# Reading a nanobody interface on a polyhydroxyalkanoic acid system protein

The target is a polyhydroxyalkanoic acid system protein from a Planctomycetota bacterium: MPRFSVEVPHSLTQEEAVGRVQGLLQRVKDKYQDQVSELEEAWTDNVLAFKFKTYGFKIGGKLTAAANNVKIDGELPIAAMMFKGRIEQTIRDELAKRLA

The starting binder is a nanobody (VHH): QVQLQESGGGLVQAGGSLRLSCAVSGSTFGIVKMDWYRQAPGKQRELVASLYIGGETKYADSVKGRFTITRDNAKNTVYLQMNSLKPEDTAVYYCHAEGAGPNNIFDRDHYWGQGTQVTVSS

Modelled complex:
């Protein structure tokens, strides 16, 4: 089972980091709805479980908004492995912008 | 950096069939979607069929059940099988590809072929 993992540091409070991640999720829903479908999200405290579909792939994982970083661990279907680096770079860049 | 070349167009009688081919060359890594579009005289270019890299297909309502998009990865070629053709299918058919951006997977580069004419006579 291929996996991806991203970790981004921040200087926010944990509550602020959660809020920034929630804002990012809303932006994804609004801006990329023609590329992302079947989005499911469930928060438990500072941990988000997520699933979505893009370009025929189903992707899922969890995001943890901790006191000094945000970490995402997810799984990719084998057919999406060629995009792993781009997926990680996209997530890293977007989180860094939102957590700055 | 991706080049697309269509072939297989021509004149066919209503009820007939054609198979269009789109040869894909160049740097093909990063392509996430292959499409066929068509443009009839005096009309806007419209999406006909899509094939996503994950295997999902989608079709315009006007062609569902009659057209099938497929890919042969060994030949780097995408096909549009067009059955039960009607005069309203007359158009220039374009092959189109979307490539994912190198820095943001949601950015899209677009590549177009030159088109191939399909004419369906009554």

The site spans target helices (Val28, Met82, Phe83, Arg86, Gln89, Thr90, Asp93, Glu94), strands (Lys53, Thr54, Phe57) and loops (Tyr32, Gln35, Val36, Tyr55, Gly56). Numbering runs sequentially along each chain, without an antibody scheme.

Every structure and binding outcome here is computed, not measured. Each trial changes the running best, initially the starting nanobody, and is compared with it.

## Trial 1: Asn104His

Asn104His, in CDR3, is disfavored by the calculation. The original asparagine only grazes target Tyr32, Thr90 and Glu94. Histidine offers a larger polar ring, but the variant has no reliable binding pose, so the contacts cannot say what goes against it. The starting design stays.

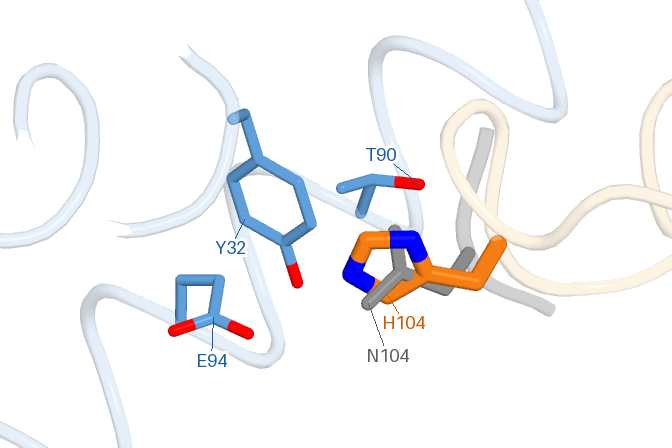
Asn104His near target Tyr32, Thr90 and Glu94, with the old side chain gray, the new one orange and target residues blue. Here and below, any dashes link polar atoms that lie close in one sampled model; the text counts only contacts that most of the models share.

## Trial 2: Val32Leu and Glu56Tyr

With Val32Leu in CDR1 and Glu56Tyr in CDR2, predicted affinity decreases. Binder Val32 rests against target Tyr55 and Phe83, while Glu56 forms a salt bridge with target Lys53. The variant cannot be placed with confidence. Leucine may crowd the aromatic rings, and tyrosine lacks the charge for the bridge, so either could be responsible. Neither is kept.

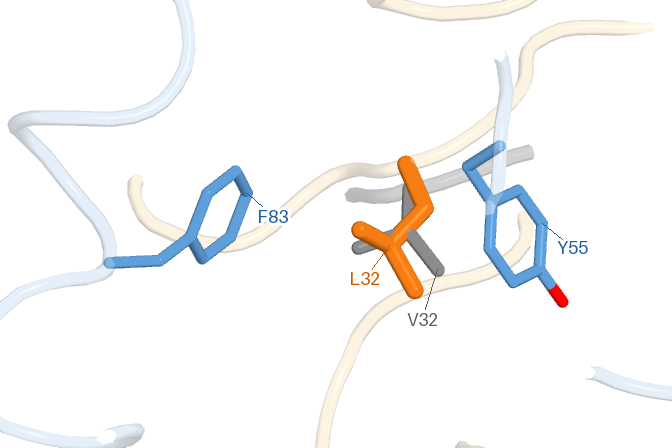
Val32Leu beside target Tyr55 and Phe83.

## Trial 3: Gly30Ala

Gly30Ala in CDR1 leaves predicted affinity about the same. Like glycine, alanine only brushes target Phe83 and Arg86. Elsewhere, binder Gly101 and Ile105 gain backbone hydrogen bonds to target Arg86 and Tyr55 respectively, while Lys33 loses its packing against Tyr55 and Ile105 its packing against Arg86. These shifts may cancel, and glycine stays.

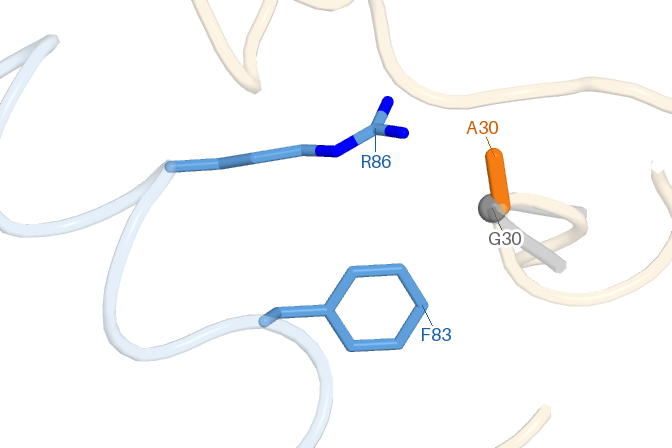
Gly30Ala near target Phe83 and Arg86.

## Trial 4: Phe29Val

The calculation is essentially indifferent to Phe29Val in CDR1. Both side chains lie against target Met82, suggesting that a small hydrophobic group serves this contact as well as a ring. The running best keeps phenylalanine.

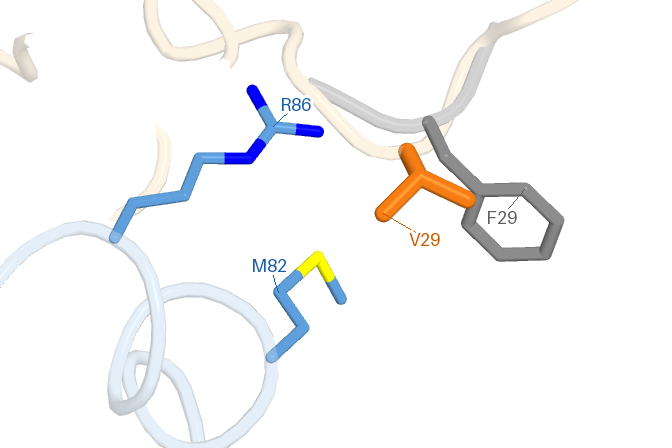
Phe29Val with target Met82 and Arg86.

## Trial 5: Asn104Lys

Predicted affinity decreases sharply with Asn104Lys in CDR3. Asparagine sits loosely near target Tyr32, Thr90 and Glu94, and a positive charge might seem a natural partner for that glutamate. Yet no dependable pose emerges to show such a pairing or explain the loss. A nearby opposite charge is evidently no guarantee, and the change is dropped.

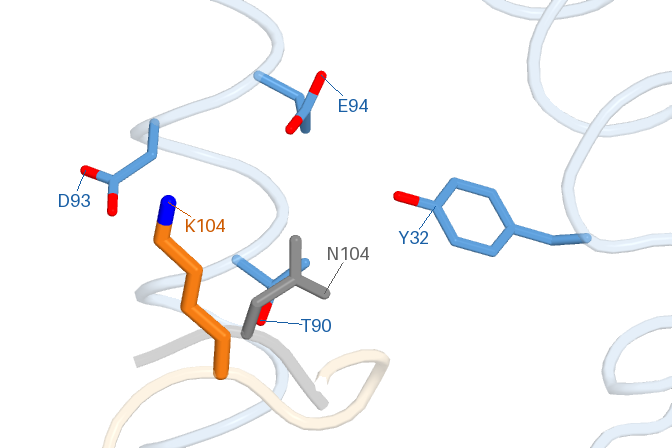
Asn104Lys with target Tyr32, Thr90, Asp93 and Glu94.

## Trial 6: Lys33Phe and Tyr52Leu

Lys33Phe in CDR1 and Tyr52Leu in CDR2 are together strongly disfavored by the calculation. Both original side chains lean on target Tyr55, and the variant's position is uncertain. Reshaping two neighbors of that ring may spoil the fit despite the added hydrophobicity. Their effects cannot be separated, and both are discarded.

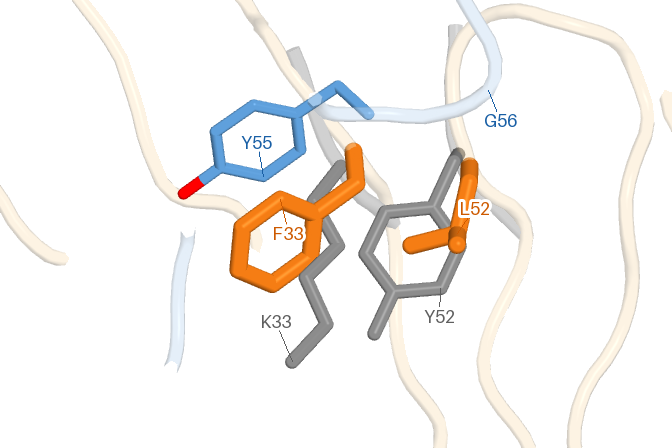
Lys33Phe and Tyr52Leu, overlaid on the earlier design's pose, with target Tyr55 and Gly56.

## Trial 7: Tyr52Thr

With Tyr52Thr in CDR2, predicted affinity increases. Tyrosine simply lies against target Tyr55, whereas threonine keeps that contact and adds a hydrogen bond to the Tyr55 backbone. Its hydroxyl sits close to its own main chain, which plausibly suits a partner at short range. This variant becomes the running best.

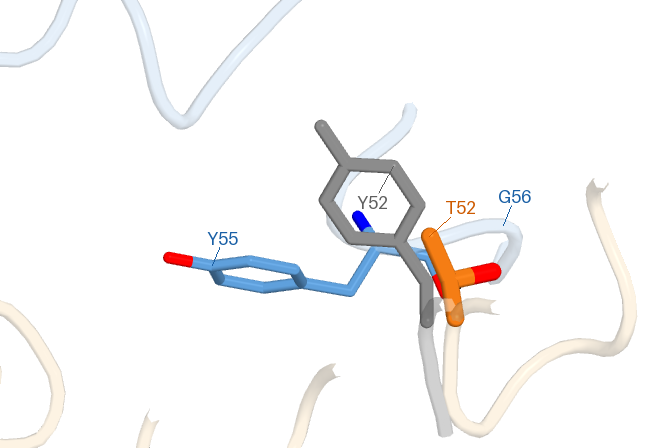
Tyr52Thr beside target Tyr55 and Gly56.

## Trial 8: Glu56Tyr, Asn104Gly and Phe106Tyr

Combining Glu56Tyr in CDR2 with Asn104Gly and Phe106Tyr in CDR3 brings a large decrease in predicted affinity. Beforehand, Glu56 pairs with target Lys53 and touches Gly56, Asn104 makes only glancing contacts, and Phe106 nestles against target Tyr32 and Thr90. No trustworthy pose follows. The lost charge, a floppier loop or an awkwardly buried hydroxyl could each contribute. None is carried forward.

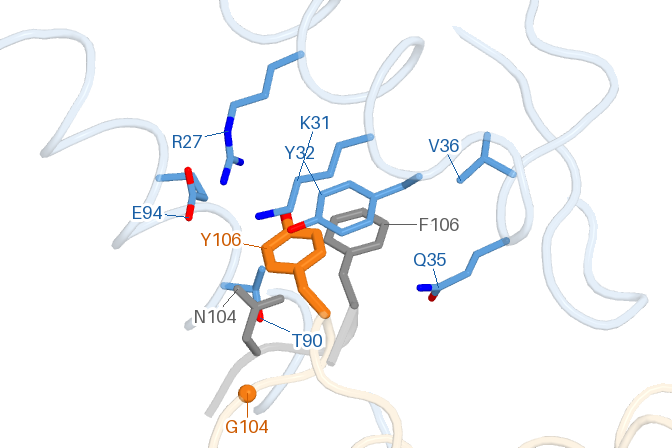
Phe106Tyr and Asn104Gly, overlaid on the earlier design's pose, with target Arg27, Lys31, Tyr32, Gln35, Val36, Thr90 and Glu94.

## Trial 9: Glu98Val and Asn104His

The CDR3 pair Glu98Val and Asn104His is favored by the calculation. Valine gives up the glutamate's hydrogen bond to target Tyr55 and hardly reaches it. Histidine turns the asparagine's loose contacts into packing against target Tyr32, Thr90 and Glu94, with hydrogen bonds to Tyr32 and Glu94. Binder Phe106 meanwhile loses contact with Thr90.

The same histidine was disfavored in trial 1, so its value appears to depend on Thr52, Val98 or both. Valine might also help in its own right. Both changes join the running best.

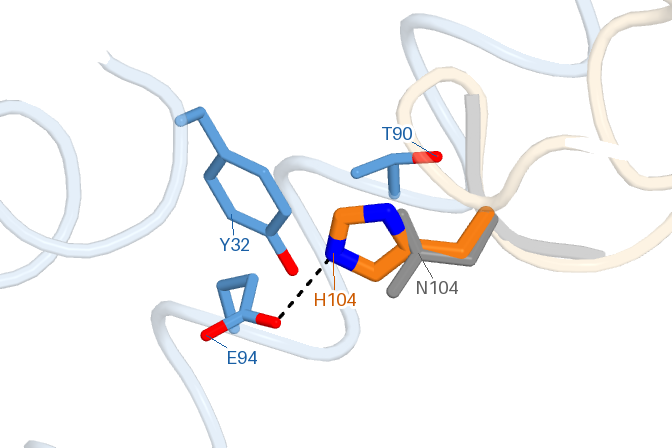
Asn104His with target Tyr32, Thr90 and Glu94.

## Trial 10: Thr52Ile and Glu56Gly

Predicted affinity decreases steeply when CDR2 takes Thr52Ile and Glu56Gly. Isoleucine lacks the hydroxyl for threonine's bond to the target Tyr55 backbone, and glycine cannot make the salt bridge to target Lys53. The model finds no convincing arrangement. Losing both polar links is a likely cause, though their shares are unknown, and the running best stands.

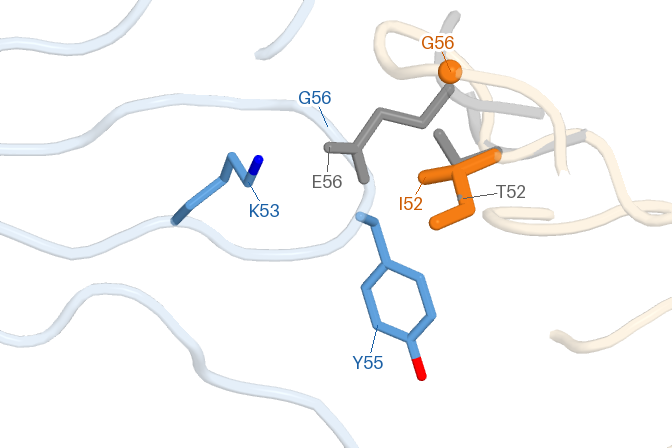
Thr52Ile and Glu56Gly, overlaid on the earlier design's pose, with target Lys53, Tyr55 and Gly56.

## Trial 11: Ile53Val, Asp107Glu and Arg108Thr

Ile53Val in CDR2, with Asp107Glu and Arg108Thr in CDR3, increases predicted affinity. Valine retains contact with target Phe57 and Phe83 but lets go of Met82. Asp107 had no consistent partner, whereas the longer glutamate lies against target Tyr32 and hydrogen bonds to it. Threonine gives up the arginine's salt bridge to target Asp34 and only skims Gln35 and Tyr55.

Binder Phe106 now also reaches target Val28 and Thr54, and Ile105 gains a backbone hydrogen bond to Tyr55. In exchange, binder His104 loses its hydrogen bond to Tyr32, Lys33 its packing against Tyr55, and Ile105 its contact with Ile87. CDR3 may be seated better overall, but no single change can take the credit. All three are kept.

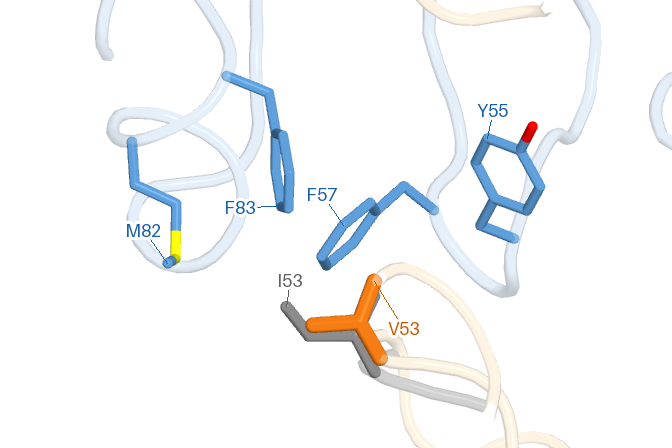
Ile53Val with target Tyr55, Phe57, Met82 and Phe83.

## Trial 12: Phe29Leu, Gly30Ala and Glu107Arg

Predicted affinity hardly moves with Phe29Leu and Gly30Ala in CDR1 plus Glu107Arg in CDR3. Position 29, by now marginal, loses regular contact, while Ala30 settles against target Arg86. Arg107 gives up the glutamate's interactions with target Tyr32 and brings a positive charge near Lys97. Either the alanine offsets this or Glu107 matters less than its contacts suggest. The running best is unchanged.

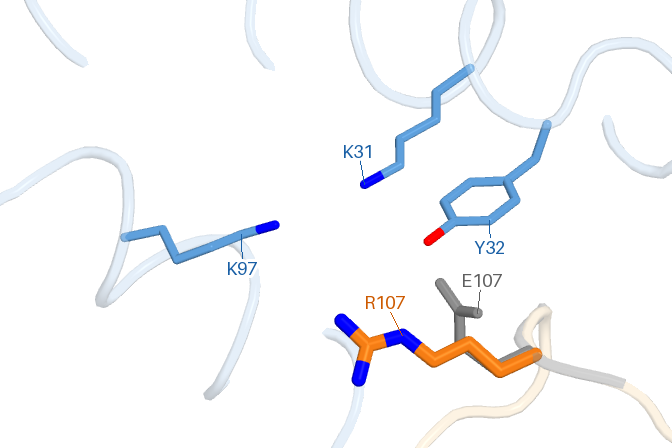
Glu107Arg with target Lys31, Tyr32 and Lys97.

## Trial 13: Ile105Ser

Ile105Ser in CDR3 is heavily disfavored by the calculation. Isoleucine fits among target Tyr55, Phe83, Arg86 and Thr90, with backbone hydrogen bonds to Tyr55 and Thr90. The serine variant has no well-defined pose. Since serine could in principle make the same backbone bonds, the missing hydrophobic bulk is the likelier cause. Isoleucine stays.

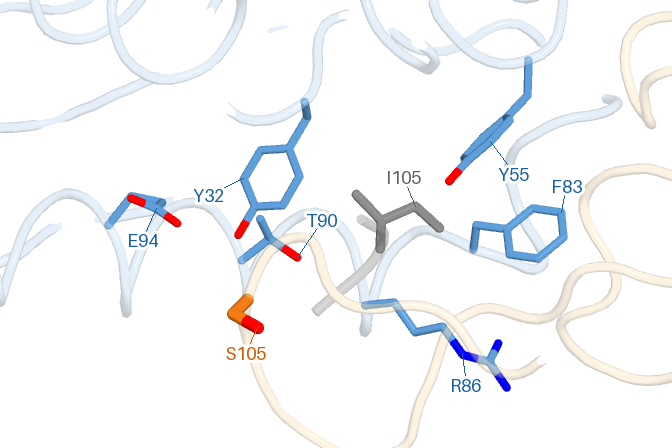
Ile105Ser, overlaid on the earlier design's pose, with target Tyr32, Tyr55, Phe83, Arg86, Thr90 and Glu94.

## Trial 14: Ala100Asp, Phe106Ile and Glu107Tyr

The CDR3 changes Ala100Asp, Phe106Ile and Glu107Tyr decrease predicted affinity greatly. Ala100 only grazes target Arg86, and Glu107 bonds to Tyr32. Phe106 is far more enclosed, lying among target Val28, Tyr32, Gln35, Val36, Thr54 and Tyr55. Branched isoleucine may fill that space poorly, but with three changes and an unreliable pose this remains a guess. All are set aside.

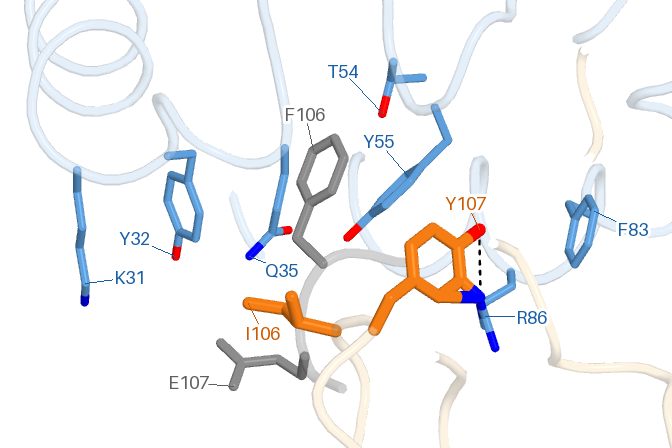
Phe106Ile and Glu107Tyr with target Lys31, Tyr32, Gln35, Thr54, Tyr55, Phe83 and Arg86.

## Trial 15: Phe106Ala

Phe106Ala, alone in CDR3, produces a large decrease in predicted affinity. Alanine keeps the backbone hydrogen bond to target Gln35, but of the ring's broad packing only the Tyr32 contact survives. Binder His104 also loses its packing against Tyr32, and Ile105 its backbone bond to Tyr55. The ring therefore seems both to fill a pocket and to steady its neighbors, and it is retained.

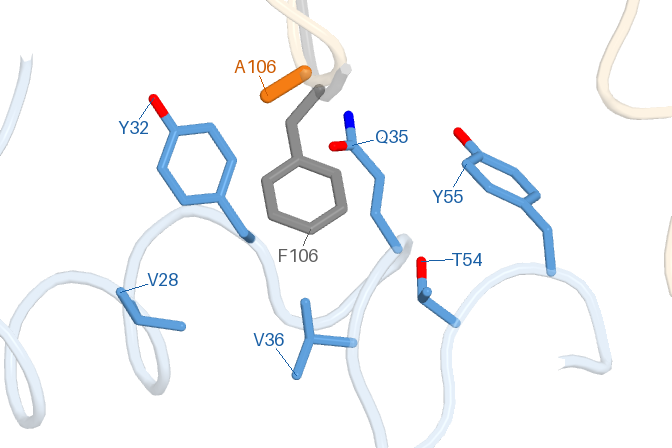
Phe106Ala among target Val28, Tyr32, Gln35, Val36, Thr54 and Tyr55.

## Trial 16: Thr52Tyr, Gly101Ala and Asn103Arg

Thr52Tyr in CDR2, with Gly101Ala and Asn103Arg in CDR3, comes out about level in the calculation. Tyrosine still touches target Tyr55 but loses the hydrogen bond to its backbone. Position 101 stays at the fringe of target Arg86. Arginine replaces the asparagine's faint contacts with packing against target Gln89 and a salt bridge to Asp93. Gains and losses may balance, or Thr52 may matter less in this background. Nothing is adopted.

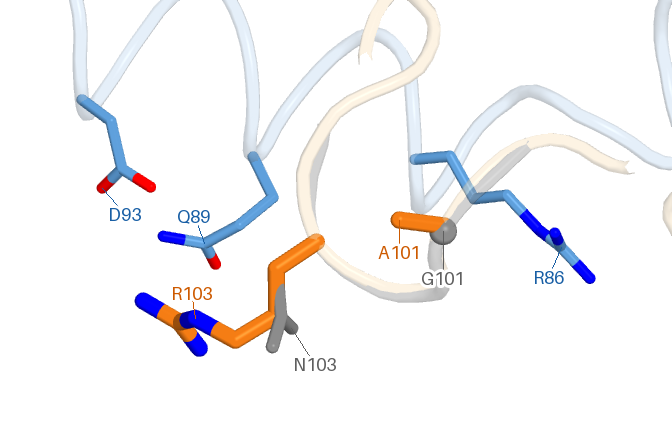
Asn103Arg and Gly101Ala with target Arg86, Gln89 and Asp93.

## Trial 17: Thr28Ile and Asn103Arg

Thr28Ile in CDR1 and Asn103Arg in CDR3 make no real difference to predicted affinity. Neither residue at binder position 28 engages the target consistently. Arg103 again bridges to target Asp93, which asparagine only brushes. Perhaps the cost of ordering and desolvating a long charged side chain cancels the attraction. The running best stays.

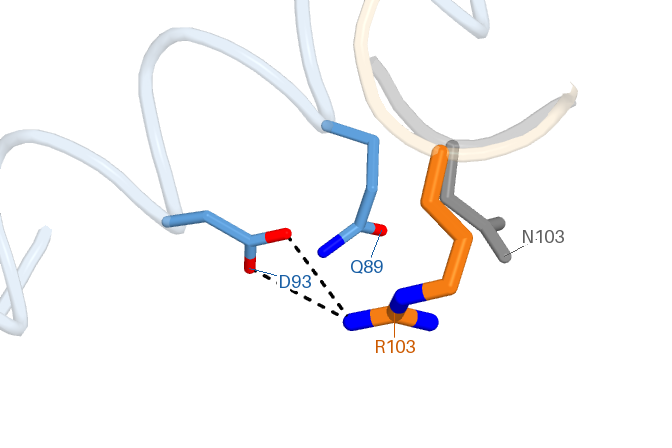
Asn103Arg with target Gln89 and Asp93.

## Trial 18: Phe106Ser

The calculation strongly disfavors Phe106Ser in CDR3. A small polar group replaces the ring held among target Val28, Tyr32, Gln35, Val36, Thr54 and Tyr55, and the variant finds no credible pose. As with alanine, an underfilled pocket is the likely explanation. Phenylalanine stays.

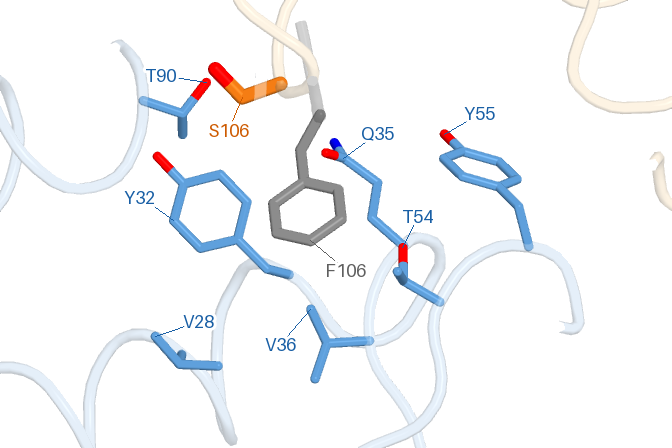
Phe106Ser with target Val28, Tyr32, Gln35, Val36, Thr54, Tyr55 and Thr90.

## The overall best design

The overall best is the design from trial 11: QVQLQESGGGLVQAGGSLRLSCAVSGSTFGIVKMDWYRQAPGKQRELVASLTVGGETKYADSVKGRFTITRDNAKNTVYLQMNSLKPEDTAVYYCHAVGAGPNHIFETDHYWGQGTQVTVSS

It carries Tyr52Thr, Ile53Val, Glu98Val, Asn104His, Asp107Glu and Arg108Thr. Its predicted affinity is far higher than that of the start, although the modeled interface is only moderately confident.

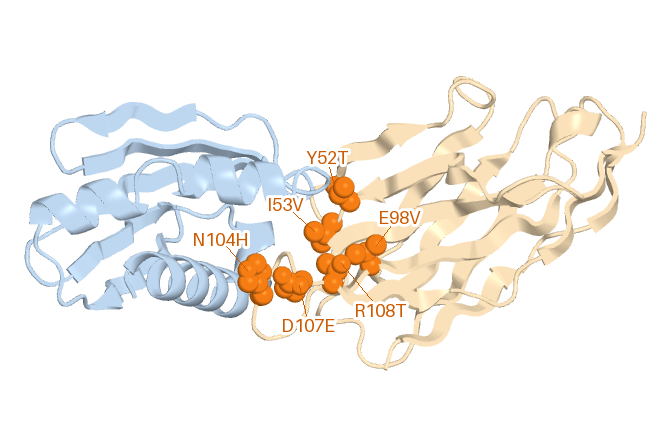
The whole final complex, with the target pale blue, the binder pale orange and side chains that differ from the start as orange spheres.

## What this target wants from a binder

The predictions most clearly favor two hydrophobic CDR3 anchors: Ile105 against target Tyr55, Phe83, Arg86 and Thr90, and Phe106 in the pocket between target Val28, Tyr32, Val36 and Tyr55. Shrinking either is strongly disfavored. Beside them, His104 meets target Tyr32 and Glu94, but it is favored only in a design that also has Thr52 and Val98.

Around target Tyr55, the preferred design uses compact side chains. Binder Thr52 and Gly54 hydrogen bond to its backbone, while Val32 and Val53 cover the aromatic patch it forms with target Phe57 and Phe83. Binder Glu56 supplies an acid for target Lys53. Every variant lacking it is disfavored, though each carries other changes too.

Binder positions 28 to 30, 101, 103 and 107 look more tolerant, and a salt bridge to target Asp93 brings no net predicted gain. The predictions argue for avoiding small residues at 105 and 106, lysine at 104 and, more tentatively, the loss of the acid at 56.